# Tuning a nanobody against CsgE

The target is CsgE, a curli production assembly/transport protein from Salinibacter ruber.

Target sequence: MKKGISVAGLIIDRTHSVIGRDFQDAFNDHWTEPEGVSSFTIRIDEQPLPQFGSKIQVSVEGTTLFQAQLRPEYQRIRKAARQAAARTRYYLQEFYEPREVY

Starting nanobody, numbered sequentially along its chain: QVQLQESGGGLVQPGGSLRLSCTASESISSFDSVGWYRQISGKERELVARIYTGDGSTDYSDSVKGRFTITRDNTKNTVYLQMNSLKRGDTAVYYCNAELSEDDIWFFIWGQGTQVTVSS

Computed backbone of the complex, before any changes:
């Protein structure tokens, strides 16, 4: 198995609220680079849900992996972000076909 | 981690048939729904068929209605896509997808895909 054949991934942050910022920070805190995966883009999107909070979506190259409807409750936001990071890493590790670029 | 494994893809002539299988590492009943998406080269993934585990209801894209049938076998943790009357436009990578929700969080679980090529 090849190791260390990865280019730093790109996380595109499209969040704009306290909910989204807390999610992005927690996602980054729990993020571990997948082994042997290169050239990937993770996109974190936020859509306001009036009188509820926000809908957060995490995708890789257009493929949605995780979605949550979140209130401004820090502990729940942090848990959701941890789950999203773990799910995204697993997907990249097992199913994503990396492109090797030098 | 929940895993989905597709099989049954291949090369087939127009008018032919194929049956795709998607086997899950957990019980099918633990998901909200299981379905098939396809990705035609250069395009985004699109829904083909879905079965809801609670009531067994199904949903099909207009382009496959009457030709494709989604079914499940809970004893084998497997969902099937029977593809009849195949056309060249059905050529794509077919992905199994499972949706699972808990407390306003949705997980979208994907398989590795299986190639279906309809060609003479």
């Amino acid at each position: 198995m090849k190791k260390g054949i990865s280019v730093a991934g790109l996380i595109i942050d499209r969040t704009h609220s306290v909910i989204g910022r807390d999610f992005q920070d927690a996602f980054n805190d729990h993020w571990t680079e997948p082994e042997g995966v290169s050239s990937f883009t993770i996109r974190i999107d936020e859509q306001p849900l009036p009188q509820f909070g926000s809908k957060i979506q995490v995708s890789v190259e257009g493929t949605t992996l995780f979605q949550a409807q979140l209130r401004p409750e820090y502990q729940r936001i942090r848990k959701a972000a941890r789950q999203a990071a773990a799910r995204t890493r697993y997907y990249l590790q097992e199913f994503y076909e990396p492109r090797e670029v030098y | 981690q929940v895993q989905l494994q597709e099989s049954g893809g291949g090369l087939v002539q127009p008018g032919g048939s194929l049956r795709l299988s998607c086997t899950a590492s957990e019980s099918i009943s633990s998901f909200d729904s299981v379905g098939w998406y396809r990705q035609i080269s250069g395009k985004e993934r699109e829904l083909v068929a879905r079965i809801y585990t609670g009531d067994g209801s199904t949903d099909y894209s207009d382009s496959v209605k009457g030709r494709f049938t989604i079914t499940r076998d809970n004893t084998k943790n497997t969902v099937y896509l029977q593809m009849n009357s195949l056309k060249r436009g059905d050529t794509a990578v077919y992905y199994c997808n499972a949706e699972l929700s808990e407390d306003d969080i949705w997980f979208f679980i994907w398989g590795q895909g299986t190639q279906v090529t309809v060609s003479s």

Every structure and outcome here is computed by a prediction model rather than measured.

## Ile105Glu

Ile105, in the nanobody's CDR3 loop, rests against target Phe66 and Ala80. Can glutamate take its place? The mutant ranks far lower than the start, and the model cannot place it reliably. Burying a charge against these nonpolar residues is probably costly.

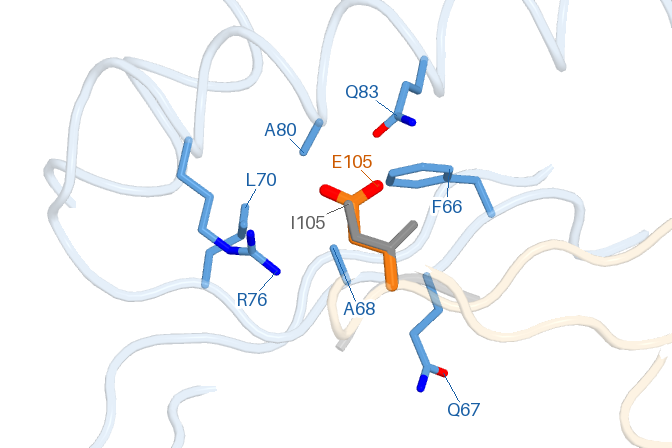
Ile105Glu laid onto the earlier pose, with the old side chain gray, the new one orange and target residues, including Phe66 and Ala80, blue. Here and below, any dashes link polar atoms that lie close in one sampled model; the text follows the consensus of the predictions, so the two can differ.

## Asp103Tyr

What does tyrosine do in place of CDR3's Asp103, whose backbone hydrogen-bonds to target Arg76? It underperforms in silico. Tyr103 only grazes Arg76, and the lost bond may outweigh new packing between nanobody Asp104 and target Gln69.

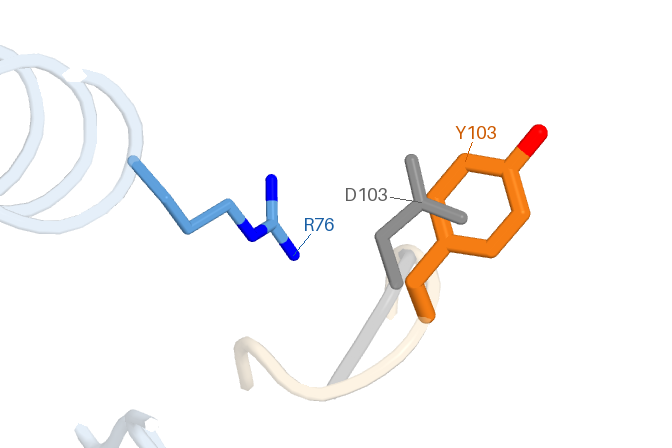
Asp103Tyr beside target Arg76.

## Trp106Thr

Trp106 in CDR3 lies against target Gln67 and Gln69, and its backbone hydrogen-bonds to that of Gln67. How does the much smaller threonine fare? It ranks higher and becomes the running best.

Thr106 keeps the backbone bond but sheds the packing, and nanobody Gln1 loses a hydrogen bond to target Arg87. These losses don't explain the gain, though threonine's preference for extended strands may suit the backbone pairing.

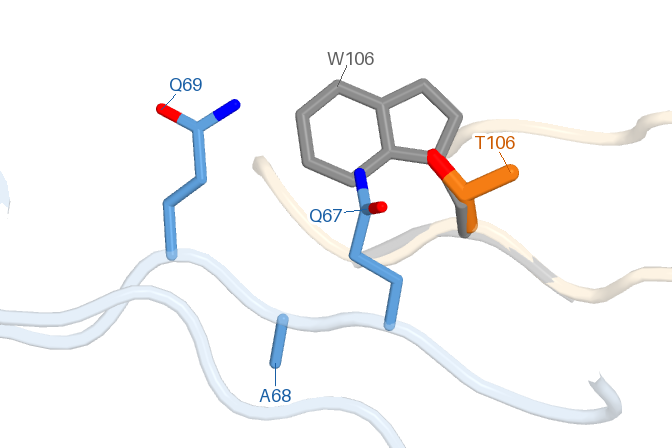
Trp106Thr with target Gln67, Ala68 and Gln69.

## Phe108Ile

CDR3's Phe108 nestles against target Thr64, Leu65 and Phe66, while its backbone bonds to Leu65 and Arg87. Will isoleucine suit this spot? The mutant is expected to be a much weaker binder.

Ile108 picks up target Gln67 but loses Phe66 and the Arg87 bond. Nanobody Phe107 also leaves Arg87, although Gln1 regains its bond there. The shorter side chain may simply lack the ring's reach.

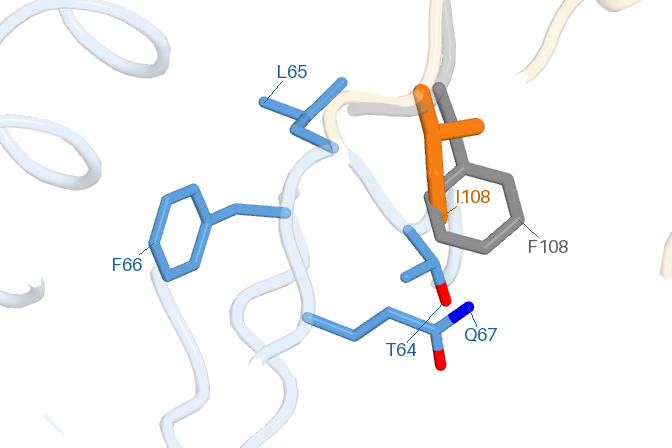
Phe108Ile against target Thr64 through Gln67.

## Asp104His, Ile105Val and Thr106Asn

Nanobody Asp104 and Thr106 pair with the target backbone at Gln69 and Gln67, respectively, and Ile105 touches Phe66, Ala68 and Ala80. What if all three change? The mutant ranks far below the running best.

His104 loses its backbone bond and Val105 loses Ala80, while Asn106 stays paired and leans on Gln67. New contacts, including a salt bridge from nanobody Asp103 to target Lys79, apparently fail to compensate. No single swap can be blamed.

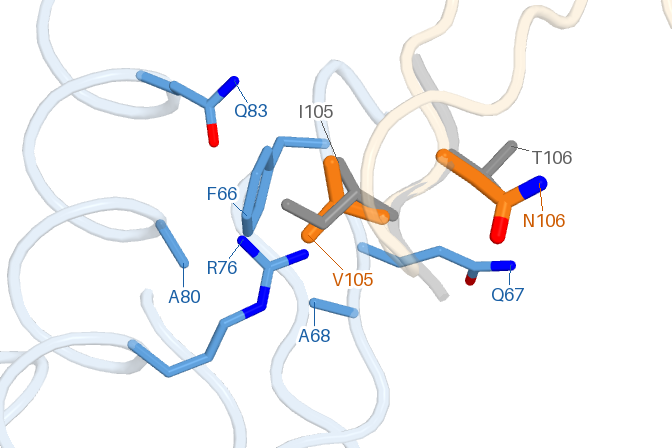
Ile105Val and Thr106Asn near target Phe66, Gln67, Ala68 and Ala80.

## Phe108Leu

How does leucine handle Phe108's seat on target Thr64, Leu65 and Phe66? It underperforms in silico, though less severely than isoleucine. Leu108 keeps those contacts and both backbone bonds and adds Gln67, while nanobody Gln112 loses a bond to target Glu94. Retaining Phe66 may limit the damage, but a flat ring seems to fit better.

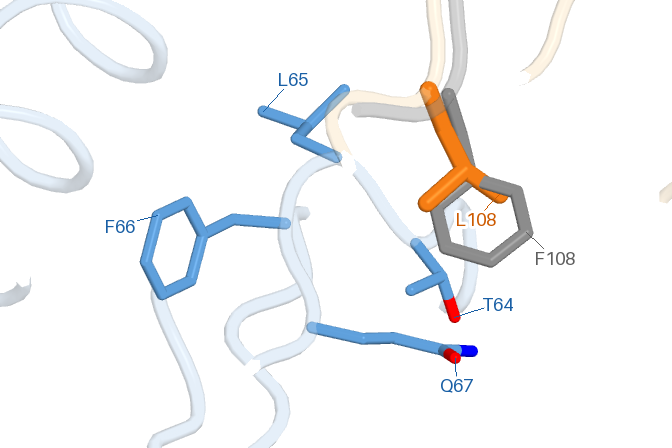
Phe108Leu with target Thr64 through Gln67.

## Asp104Val, Thr106Tyr and Phe108Thr

The three original CDR3 residues pair with the target backbone at Gln69, Gln67 and Leu65. What happens with valine, tyrosine and threonine there? By the model, this mutant is far less likely to bind. No dependable pose emerges, so removing the Phe108 ring is only one possible cause.

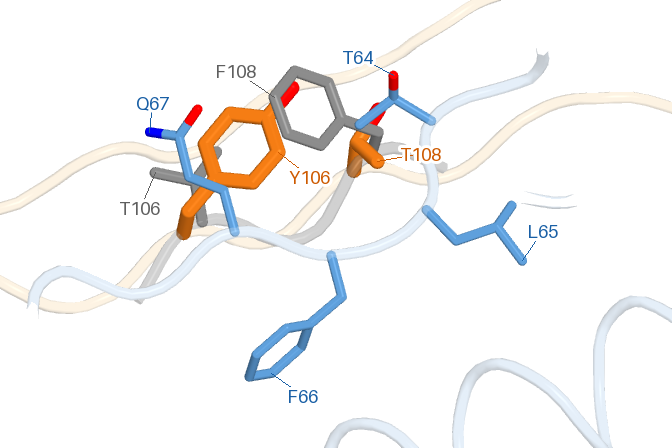
Phe108Thr and Thr106Tyr laid onto the earlier pose, beside target Thr64 through Gln67.

## Phe108Met

Could flexible methionine cover target Thr64, Leu65 and Phe66 as Phe108 does? The mutant ranks far lower. Like isoleucine, Met108 stays paired with Leu65 and touches Gln67, but gives up Phe66 and the Arg87 bond. Being hydrophobic appears not to be enough here.

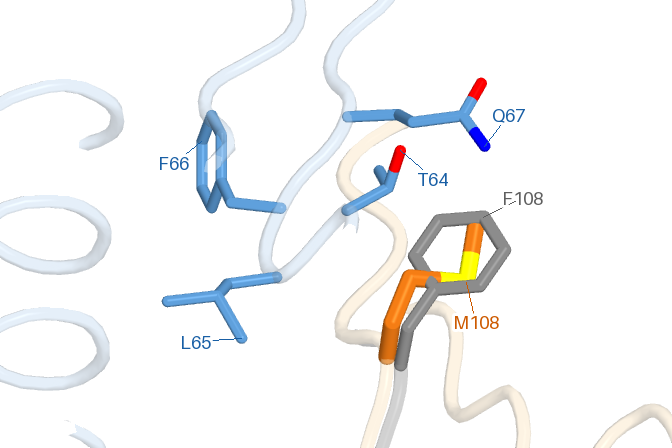
Phe108Met alongside target Thr64 through Gln67.

## Asp104Glu, Thr106Tyr and Phe108Tyr

What about larger side chains at the CDR3 positions paired with target Gln69, Gln67 and Leu65? Together they underperform heavily in silico.

All the pairings survive, and Glu104 reaches target Phe52. Tyr108 still touches Phe66 but loses the Arg87 bond. The contacts don't readily account for so large a drop, and the swaps' effects can't be separated.

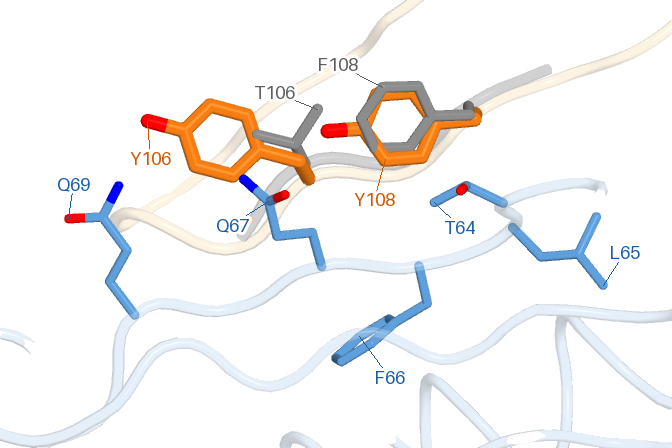
Phe108Tyr and Thr106Tyr with target Thr64 through Gln67, plus Gln69.

## Ile105Phe

Nanobody Ile105 sits between target strand residues Phe66 and Ala68 and helix residue Ala80. Is there room for phenylalanine? The mutant is expected to be a stronger binder and takes over as the running best.

Phe105 keeps those partners and extends to Arg76, Lys79 and Gln83 on the helix. Nanobody Asp103 gains salt bridges to Arg76 and Lys79, while Asp104 loses its pairing with target Gln69. The larger nonpolar side chain probably fills the space between strand and helix more completely.

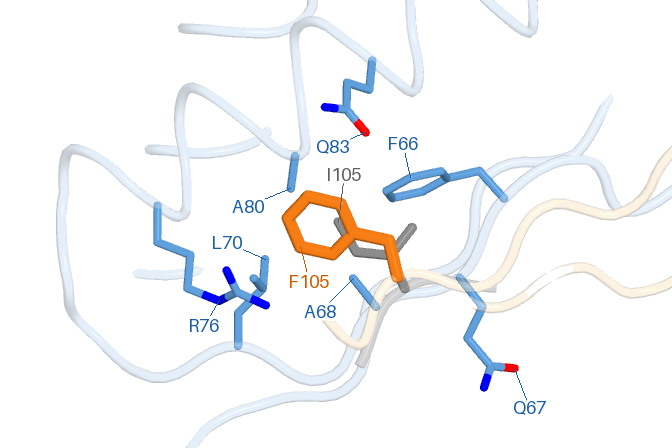
Ile105Phe among target Phe66, Ala68, Arg76, Ala80 and Gln83.

## Thr106Pro

Nanobody Thr106 pairs with the backbone of target Gln67. What does rigid proline do here? It ranks far lower, and the model settles on no trustworthy pose. Proline lacks a backbone NH and restricts the chain's shape, which likely disrupts the pairing.

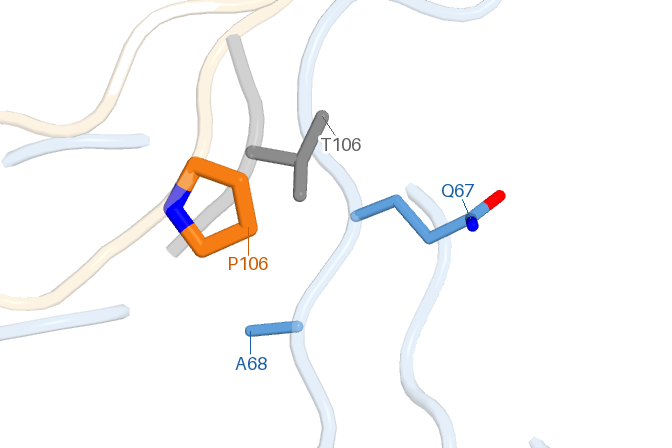
Thr106Pro next to target Gln67 and Ala68.

## Asp32Asn

Asp32 in CDR1 has no consistent contact with the target. Does neutralizing it to asparagine matter? The mutant ranks about level with the running best and is not kept. Asn32 also stays off the interface, a likely reason, although nanobody Thr106 now leans on target Gln67.

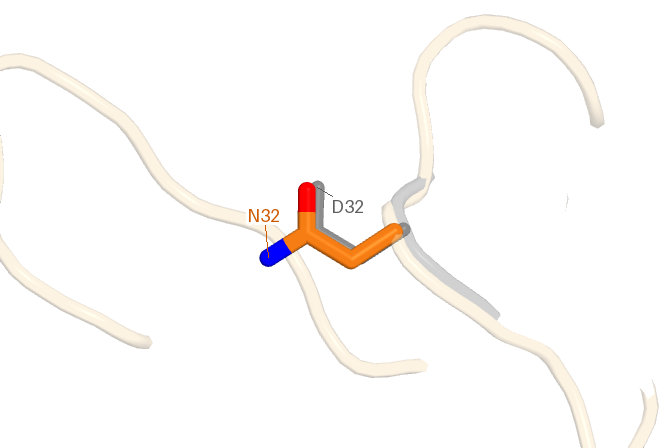
Asp32Asn, with no target residue near enough to draw.

## Phe108Pro

In the running best, Phe108 covers target Thr64 through Gln67 and pairs with Leu65. Can proline serve instead? Binding becomes much less likely, by the model, and the pose is uncertain. Proline removes both the aromatic ring and the backbone NH, probably harming packing and pairing at once.

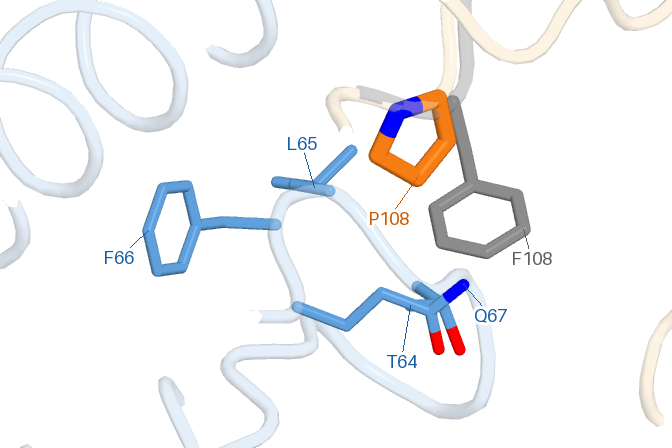
Phe108Pro facing target Thr64 through Gln67.

## Gly54Ser

What comes of putting serine at CDR2's Gly54, which makes no lasting target contact? Predicted binding is essentially unchanged, and glycine stays. Ser54 finds no steady partner either, so its hydroxyl presumably adds little.

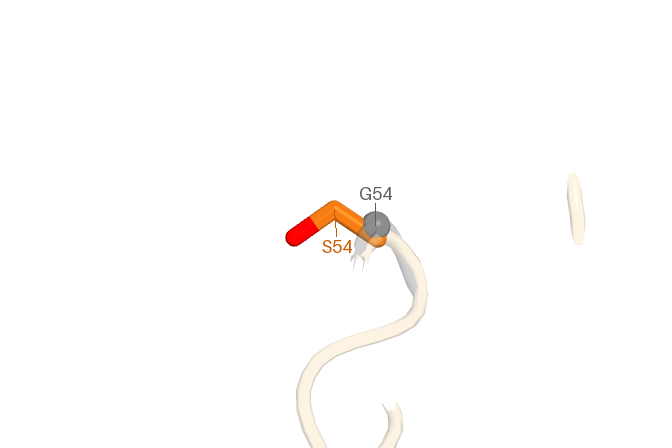
Gly54Ser, with no target residue in drawing range.

## Asp32Asn, Tyr52Lys and Leu100Ile

Asp32 in CDR1, Tyr52 in CDR2 and Leu100 in CDR3 all lack stable target contacts. What does swapping them together do? The mutant outperforms the running best in silico, and all three swaps carry forward.

None of the new residues steadily touches the target. Nanobody Thr106 gains packing on target Gln67 as Phe108 loses it, and nanobody Asp103 drops its salt bridge to target Arg76. These shifts don't explain the gain. Asp32Asn alone changed little, but the credit within the trio remains unclear.

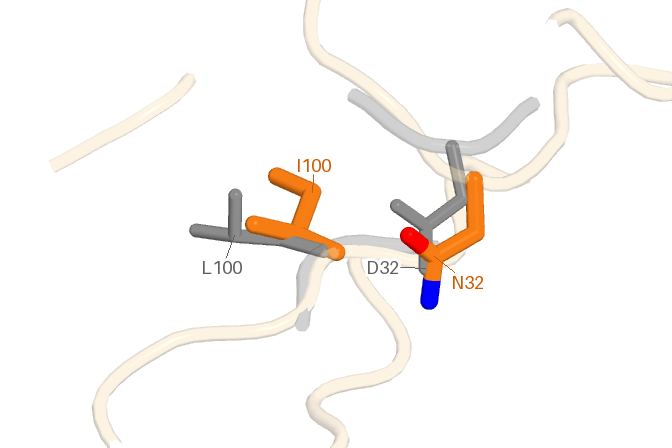
Leu100Ile and Asp32Asn, with no target residue close enough to show.

## Phe108Ala

Nanobody Phe108 now rests on target Thr64, Leu65 and Phe66, with backbone bonds to Leu65 and Arg87. What if it is trimmed to alanine? The result is expected to be a far weaker binder. Ala108 keeps only its packing and pairing with Leu65, which suggests that pairing needs the support of a broad side chain.

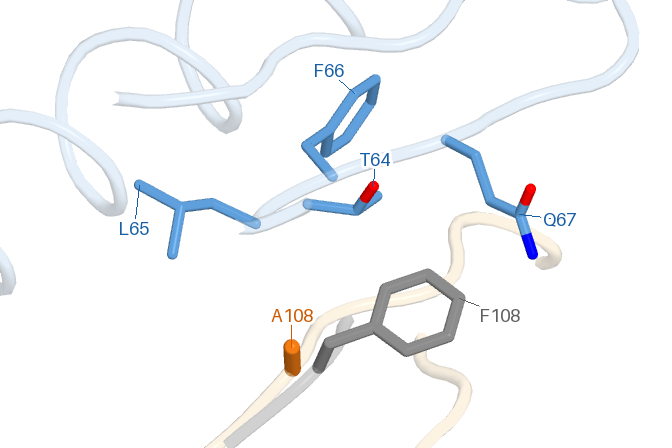
Phe108Ala opposite target Thr64 through Gln67.

## Phe105Leu, Phe108Tyr and Ile109Asn

In CDR3, Phe105 spans the target's strand and helix, Phe108 covers Thr64 through Phe66, and Ile109 just brushes Arg87. How do leucine, tyrosine and asparagine compare? The mutant ranks lower and is set aside.

Leu105 loses target Arg76 and Lys79, and Tyr108 keeps its packing but loses the Arg87 bond. Asn109 bonds to Arg87, and nanobody Asp104 forms a salt bridge with Arg76. The new polar contacts may not repay the losses, though no swap is isolated here.

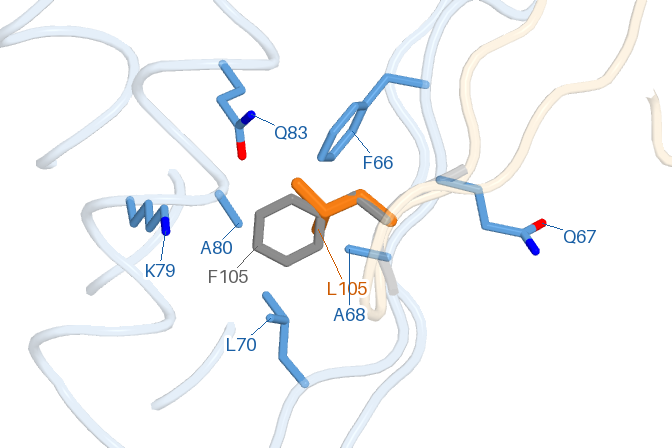
Phe105Leu amid target Phe66, Ala68, Lys79, Ala80 and Gln83.

## The final design

The overall best carries Asp32Asn, Tyr52Lys, Leu100Ile, Ile105Phe and Trp106Thr. It ranks far higher than the start, and its interface is predicted with confidence.

Final sequence: QVQLQESGGGLVQPGGSLRLSCTASESISSFNSVGWYRQISGKERELVARIKTGDGSTDYSDSVKGRFTITRDNTKNTVYLQMNSLKRGDTAVYYCNAEISEDDFTFFIWGQGTQVTVSS

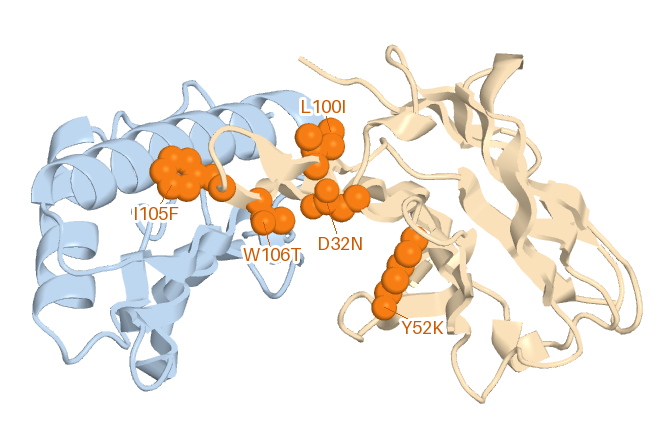
The final complex, with the target pale blue, the nanobody pale orange and the changed side chains as orange spheres.

## What CsgE wants from a binder

The predictions favor an extended CDR3 that runs along the target's strand, with nanobody positions 106 and 108 pairing with the backbone of Gln67 and Leu65. Threonine suits 106 better than tryptophan does.

Aromatic rings supply much of the modelled packing. Nanobody Phe105 bridges the target strand and the helix around Ala80, and Phe108 ranks above every replacement tried on the Thr64 to Phe66 patch. Nanobody Phe107, never varied, contacts target Phe66, Gln83 and Arg87.

Around this core, nanobody Asp103 offers a negative charge to target Lys79 and a backbone bond to Arg76. Framework residues Gln1, Arg45, Trp110 and Gln112 extend the interface to target Thr63, Tyr90, Tyr91 and Phe95, though their importance is untested. Swaps away from the interface can also help.

The predictions argue against proline at 106 or 108, a negative charge at 105, tyrosine at 103, and small or aliphatic side chains at 108.